# Side-chain swaps in a nanobody against an HTH rpiR-type domain-containing protein

The target is an HTH rpiR-type domain-containing protein from Lentibacillus sp. CBA3610, possibly a single domain of it: MDVVNHFNDNTINLTVLMEQYKNTFTKSEQKLYNYITNNFEQIVYQSLTEIAIDCQVGEATVLRFCRKLGYKGYQEFKLALARELLVREKKRQ

The starting nanobody, numbered sequentially along the chain like the target: QVQLQESGGGLVQPGGSLRLSCAASGSISRIHVSGWYRQPPGKQREWVATILKEGPTDYADSVKGRFAISRDNAKNTVYLQMNDLKPEDTAVYYCNALRPGRFSWGQGTQVTVSS

Backbone model:
Amino acid sequence: MDVVNHFNDNTINLTVLMEQYKNTFTKSEQKLYNYITNNFEQIVYQSLTEIAIDCQVGEATVLRFCRKLGYKGYQEFKLALARELLVREKKRQ
Amino acid sequence: QVQLQESGGGLVQPGGSLRLSCAASGSISRIHVSGWYRQPPGKQREWVATILKEGPTDYADSVKGRFAISRDNAKNTVYLQMNDLKPEDTAVYYCNALRPGRFSWGQGTQVTVSS
Repeated sequence: MDVVNHFNDNTINLTVLMEQYKNTFTKSEQKLYNYITNNFEQIVYQSLTEIAIDCQVGEATVLRFCRKLGYKGYQEFKLALARELLVREKKRQ
Repeated sequence: QVQLQESGGGLVQPGGSLRLSCAASGSISRIHVSGWYRQPPGKQREWVATILKEGPTDYADSVKGRFAISRDNAKNTVYLQMNDLKPEDTAVYYCNALRPGRFSWGQGTQVTVSS
């Protein structure tokens, strides 16, 4: 069990979780998914409003996306993303 | 150049408390994510807690309810309050931090919980 690959006391990280839900995303949720995967590091610095603007979706859509993945809202989603980002930075050389 | 420096580790009896500090040198006002990790003897480093600049926190299940992460923005310091310590909490504790373009780890501080 590798701490780098199994953060959050579980074996599933945010990237894996999103891929499990990938086929259930609406068109707007697909825009968010693509933005997140292409801008993973930047998301941790963005507010709910900023990500909604950049993805050209409503804030409610961002919140529903987070809830679909099992998070209470954007801040809980952001915590999971931040933890995974820190794991990725350790592996980077 | 910015460094993270942990302090507050030591030897404590089961049931005791310790508070760890993680102070950054330089321009630490930009830290957006901070966390604590620990490495028990002979085991891999594991996540303990995370705090965002905006305040939200999250914890590993094994420490939830006993540990509290906090941040003092004026002092640019992140804390880990550890209560009801158990032998299983024995580890080297590391803080880390993420700011735009920079990722940092501290050198670690030893926490030993033994009867």

Every structure and binding outcome described here is a computational prediction, not a measurement.

## Leu52Arg

The binder's Leu52, in CDR2, rests against the target's Lys78 and Leu79. How should the Leu52Arg variant rank against the starting design in predicted binding?

Far below it. No reliable pose emerges, so contacts cannot explain the drop. Plausibly, a long, positively charged side chain is a poor substitute for a compact hydrophobic one beside a lysine and a leucine.

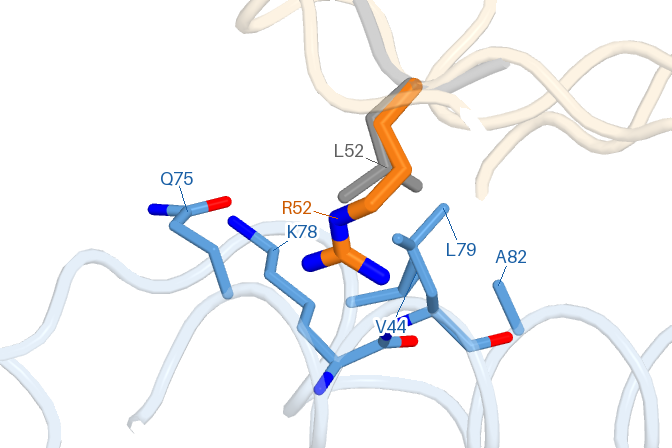
Leu52Arg laid onto the starting pose near target Lys78 and Leu79, with the old side chain gray, the new one orange and target residues blue. Only one of the repeated predictions is pictured each time, with dashes for its possible hydrogen bonds; the text follows the consensus of the predictions, so the two can differ.

## Arg99Phe

In CDR3, the binder's Arg99 makes a backbone hydrogen bond to target Tyr45. Is Arg99Phe predicted to bind more weakly or more strongly?

Neither; it is about the same. Phenylalanine keeps the hydrogen bond, and a main-chain contact probably depends little on the side chain. The starting sequence remains the working design.

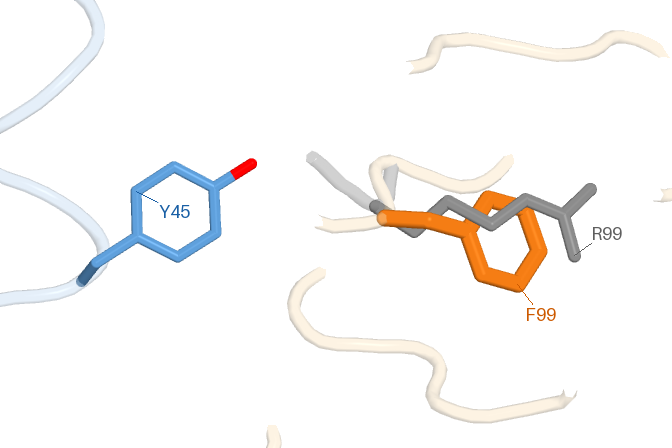
Arg99Phe beside target Tyr45.

## Leu52Ser

This swap puts a small polar residue where the binder's Leu52 meets target Lys78 and Leu79. Is Leu52Ser expected to enhance or reduce affinity?

It is expected to reduce it. The model cannot place this variant with confidence, but serine likely offers too little nonpolar surface to cover what leucine covers. Leu52 stays.

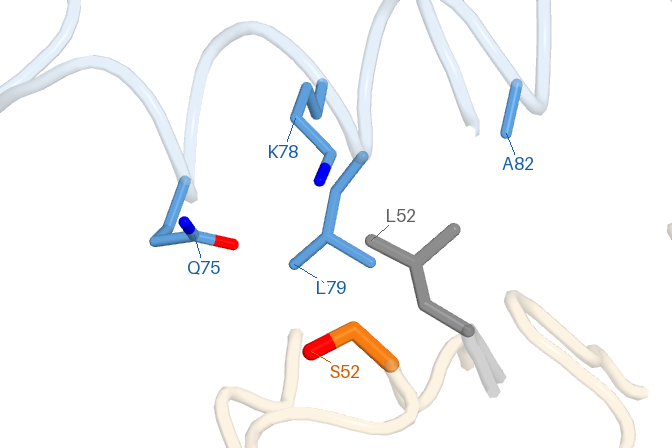
Leu52Ser near target Gln75, Lys78, Leu79 and Ala82.

## Arg30Ser

The binder's Arg30, in CDR1, has no consistent contact with the target. Is predicted binding lost with Arg30Ser?

No, it is preserved at about the same level. Serine makes no lasting contact either, suggesting that this position lies outside the interface. The binder's Phe103 picks up a contact with target Lys90, without evident benefit, and the swap is not kept.

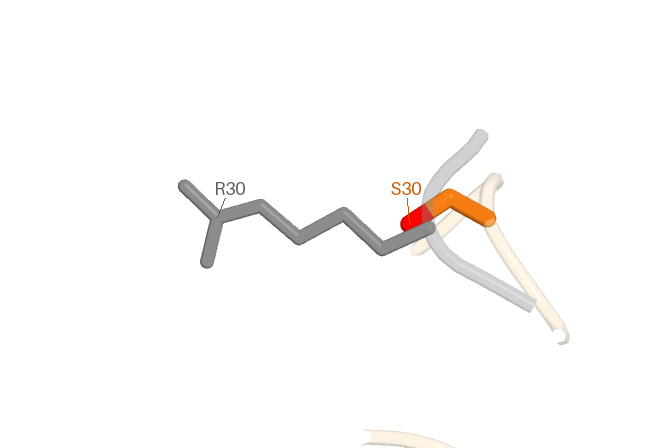
Arg30Ser, with no target residue close enough to be drawn.

## Phe103Trp

The binder's Phe103, in CDR3, lies against target Leu86 and Glu89. Does Phe103Trp make a better or a worse binder in the predictions?

A better one, and it becomes the working design. Tryptophan keeps those contacts and also reaches target Leu85. The pose shifts: the binder's Gly101 gains a backbone hydrogen bond to target Glu41, and its Trp105 settles against Leu86. The larger ring probably covers this hydrophobic stretch of helix more fully, though the new pose may contribute too.

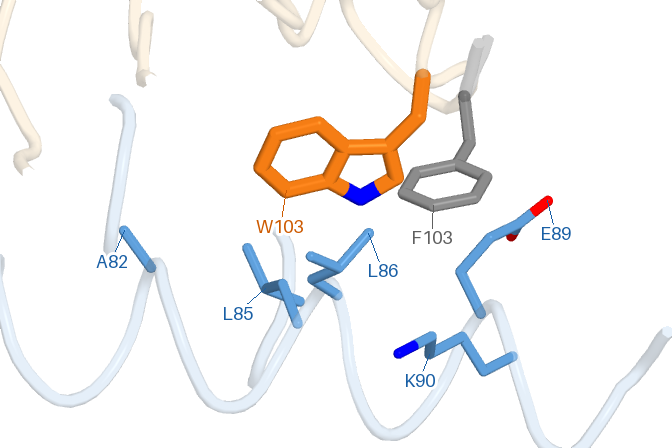
Phe103Trp among target Leu85, Leu86, Glu89 and Lys90.

## His32Tyr

In CDR1, the binder's His32 leans on target Tyr45. Where should His32Tyr rank against the working design in predicted binding?

Above it, so the swap joins Phe103Trp in the working design. The new tyrosine still contacts Tyr45, and the binder's Gly101 adds a backbone hydrogen bond to that same target residue. A larger aromatic ring may seat better against Tyr45 and help steady the neighboring CDR3 loop.

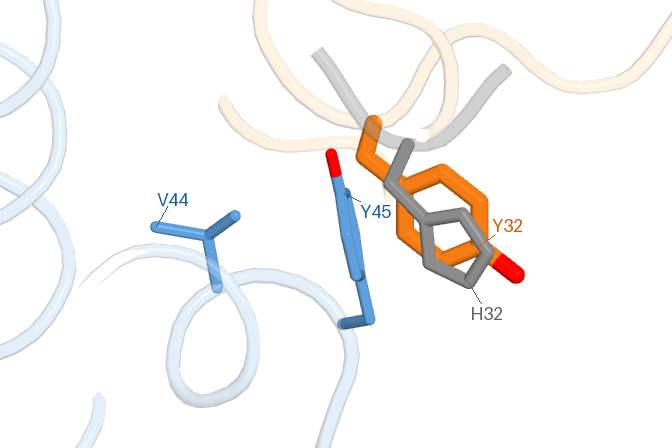
His32Tyr beside target Val44 and Tyr45.

## Trp103Glu

The binder's Trp103 spans target Leu85, Leu86 and Glu89. Weaker or stronger: what is predicted for Trp103Glu?

Much weaker. Glutamate loses both leucines and sits against Glu89, bringing negative charges together. Elsewhere, the binder's Leu98 moves from target Tyr45 to Leu85, its Gly101 loses the bond to Tyr45, and its Arg45 approaches the like-charged target Lys90. Lost hydrophobic cover, compounded by repulsion, is the likely cause.

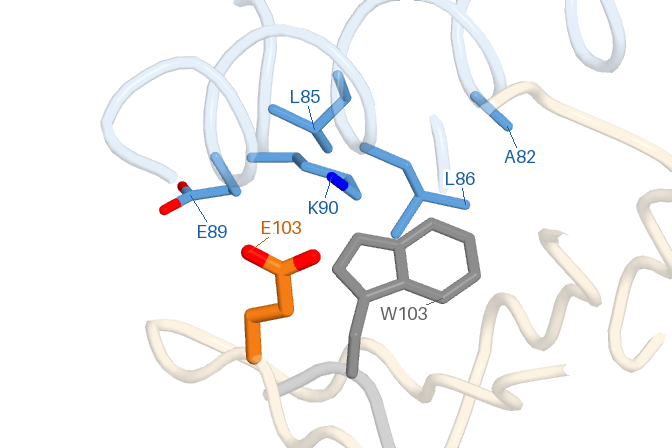
Trp103Glu near target Leu85, Leu86, Glu89 and Lys90.

## Tyr32Ile

The binder's Tyr32 holds its ring against target Tyr45. Should Tyr32Ile be expected to raise or lower affinity?

It is expected to lower it sharply. Isoleucine touches both Val44 and Tyr45 of the target, but the binder's Leu98 comes away from Tyr45 and its Pro56 from Leu79. Hydrophobicity alone seems insufficient here: a branched side chain may not support the arrangement that a flat ring does.

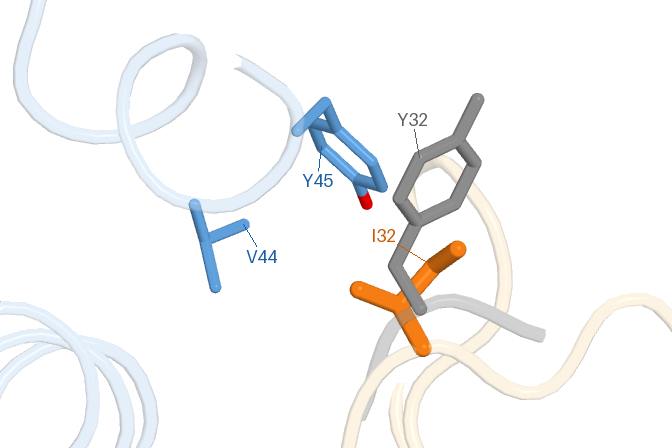
Tyr32Ile beside target Val44 and Tyr45.

## Leu52Pro

Here proline replaces the binder's Leu52, which contacts target Lys78 and Leu79. Is binding predicted to be lost with Leu52Pro?

Yes, predicted binding declines steeply. Without a trustworthy pose, the reason is conjecture. Proline lacks leucine's reach, and by restricting the backbone and removing its amide hydrogen it may also distort CDR2.

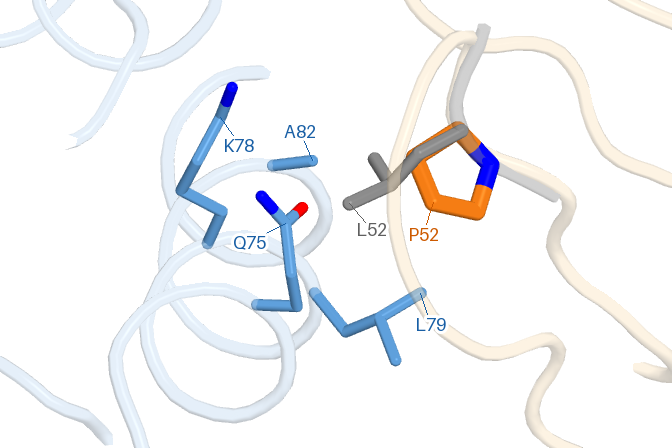
Leu52Pro laid onto the working design's pose near target Lys78, Leu79 and Ala82.

## Trp103Asn

This swap puts a small, neutral amide where the binder's Trp103 covers target Leu85, Leu86 and Glu89. Would Trp103Asn make the modelled binder better or worse?

Far worse. Asparagine forms a hydrogen bond to the backbone of Leu86 but gives up the ring's packing. As with glutamate, the binder's Leu98 and Gly101 lose their hold on target Tyr45. Since asparagine is uncharged, the missing ring looks like the problem common to both variants.

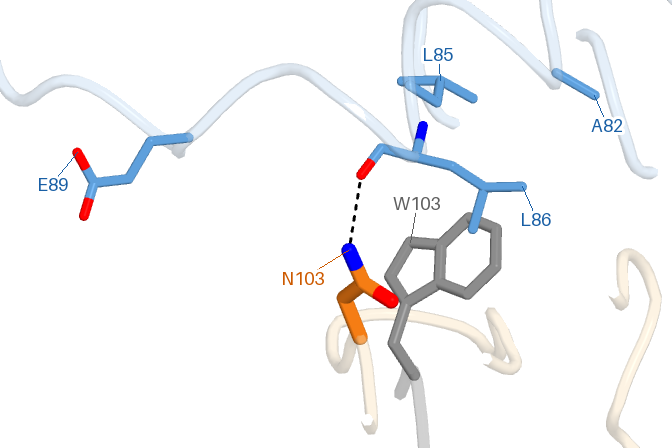
Trp103Asn near target Leu85, Leu86 and Glu89.

## Asn96Tyr

At the base of CDR3, the binder's Asn96 only grazes target Leu86. How should Asn96Tyr rank against the working design in predicted binding?

Above it, and the swap is carried forward. Tyrosine packs against Leu86, probably filling space that asparagine leaves open. The binder's framework Tyr37 leaves Leu86 and forms a hydrogen bond to target Lys90, while its Val33 and Arg45 gain contacts with target Val44 and Phe7, respectively. The benefit may therefore extend beyond the ring itself.

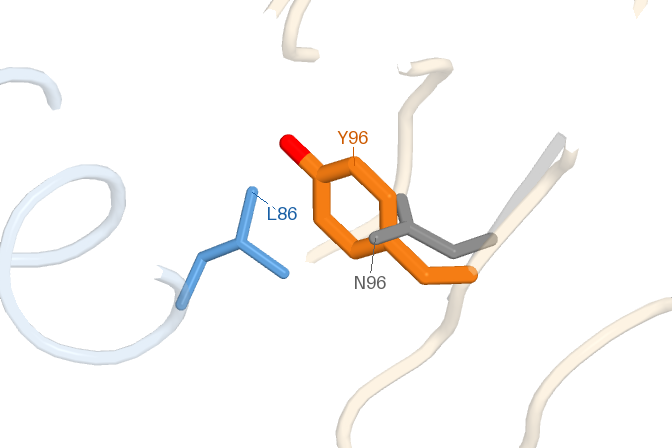
Asn96Tyr beside target Leu86.

## Leu52Thr

The binder's Leu52 still lies against target Lys78 and Leu79. Is the Leu52Thr variant predicted to be weaker or stronger?

Weaker. Threonine keeps the contact with Leu79 but loses Lys78. Being shorter and more polar, it probably cannot follow the hydrocarbon part of the lysine side chain as leucine does.

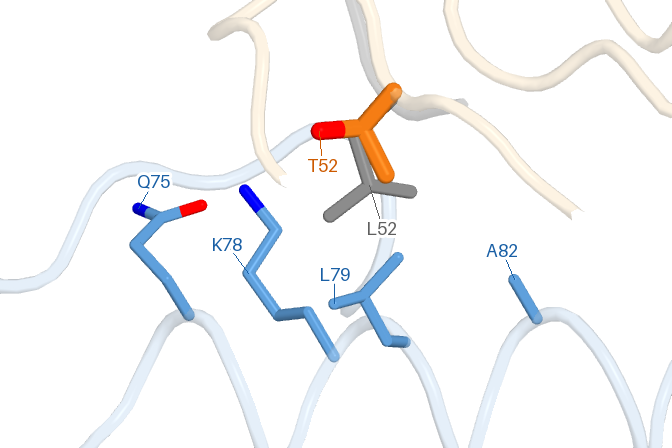
Leu52Thr near target Gln75, Lys78, Leu79 and Ala82.

## Leu52His

This swap offers target Lys78 and Leu79 a polar ring in place of the binder's Leu52. Is Leu52His expected to be affinity-enhancing or affinity-reducing?

It is expected to be reducing. Histidine forms a hydrogen bond to the backbone of target Val44 instead of packing on Lys78 and Leu79. The binder's Glu54 gains a hydrogen bond to target Gln75 and its Trp47 meets Phe7, while its Val33 loses Val44. The new contacts apparently do not repay the lost hydrophobic fit.

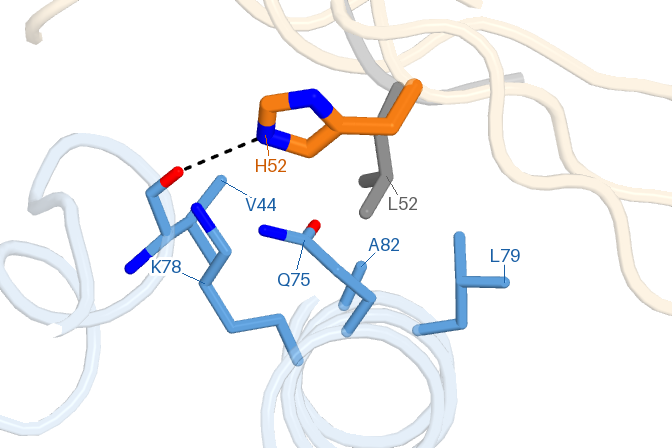
Leu52His near target Val44, Gln75, Lys78 and Leu79.

## Tyr32Gly

Glycine removes the side chain that the binder's Tyr32 sets against target Tyr45. Does Tyr32Gly lose binding in the predictions?

Yes, by a wide margin. Glycine hardly reaches Tyr45, and the binder's Thr50 loses target Leu79, although its Leu98 gains a backbone hydrogen bond to Tyr45. Together with the isoleucine variant, this suggests that the position needs an aromatic ring. Glycine may also loosen CDR1.

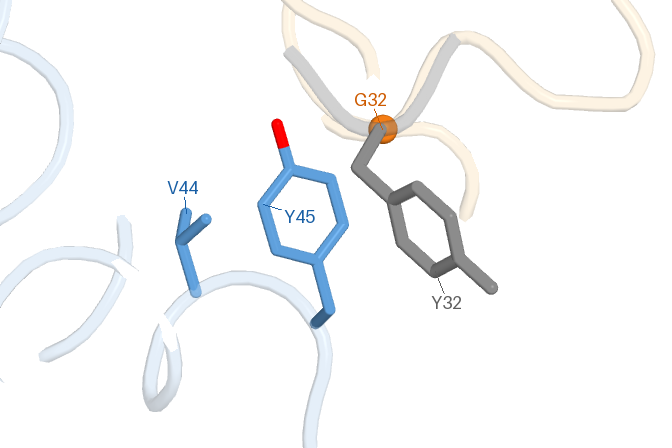
Tyr32Gly beside target Val44 and Tyr45.

## Trp103Phe

The binder's Trp103 contacts target Leu85, Leu86 and Glu89, and this swap restores the original residue, now alongside Tyr32 and Tyr96. Is Trp103Phe predicted to give a better or a worse binder?

A much worse one. Phenylalanine touches the same target residues, so the local contacts do not explain the drop. However, the binder's Gly101 loses its bond to target Glu41 and its Trp105 loses Leu86, the very contacts that arrived with tryptophan. New contacts from the binder's Trp47 to target Phe7 and Leu86 evidently do not compensate. The larger ring may position the surrounding loop.

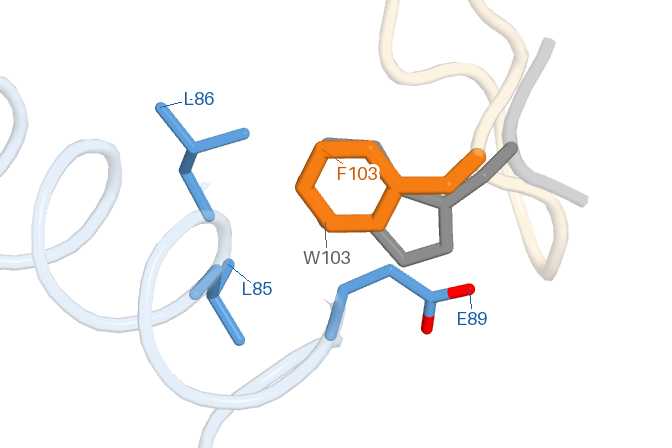
Trp103Phe among target Leu85, Leu86 and Glu89.

## Pro56Leu

In CDR2, the binder's Pro56 sits against target Gln75 and Leu79. Where should Pro56Leu rank against the working design in predicted binding?

Below it, so proline stays. Leucine touches the same target residues, leaving the contacts uninformative about the cause. Proline's rigidity may help shape the CDR2 turn.

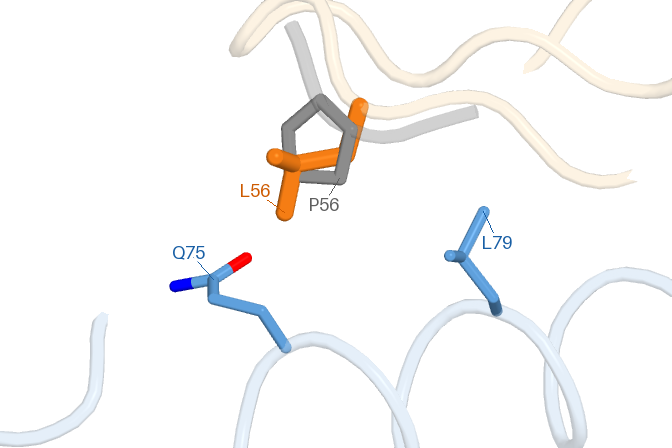
Pro56Leu beside target Gln75 and Leu79.

## The resulting design

The best design carries His32Tyr + Asn96Tyr + Phe103Trp. It is predicted to bind far better than the starting nanobody, and its interface is modelled with confidence.

Its sequence is: QVQLQESGGGLVQPGGSLRLSCAASGSISRIYVSGWYRQPPGKQREWVATILKEGPTDYADSVKGRFAISRDNAKNTVYLQMNDLKPEDTAVYYCYALRPGRWSWGQGTQVTVSS

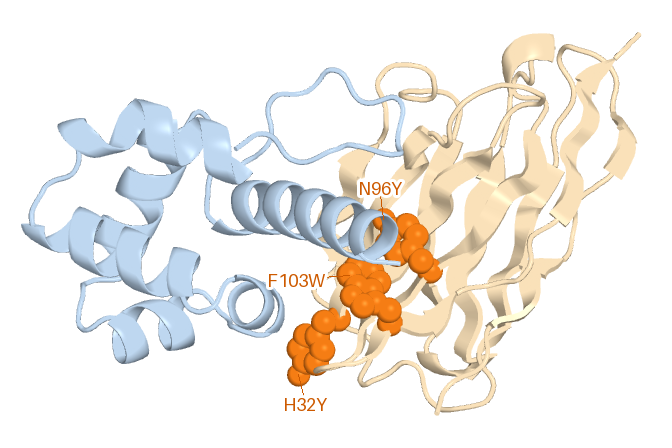
The whole final complex, with the target pale blue, the binder pale orange and the side chains that differ from the start as orange spheres.

## What this target wants from a binder

The predictions favor large aromatic side chains on the target helix bearing Leu85, Leu86 and Glu89. Tryptophan at binder position 103 spans that patch, while Tyr96 and framework Trp105 add cover over Leu86. Glutamate, asparagine and even phenylalanine at 103 are predicted to bind far more weakly.

Around target Tyr45, the predictions favor tyrosine at binder position 32 over histidine, and strongly over isoleucine or glycine. CDR3 completes this site through packing by Leu98 and Pro100 and backbone hydrogen bonds from Arg99 and Gly101.

At target Lys78 and Leu79, they favor leucine at binder position 52, flanked by Glu54 in a salt bridge to Lys78 and by proline rather than leucine at 56. Serine, threonine and histidine are best avoided at 52, and arginine and proline even more so. Binder positions 30 and 99 look tolerant, though each has seen only one swap.

Overall, the predictions favor well-fitted rings and hydrophobic side chains at these sites, and disfavor trading that packing for an isolated hydrogen bond or a like charge.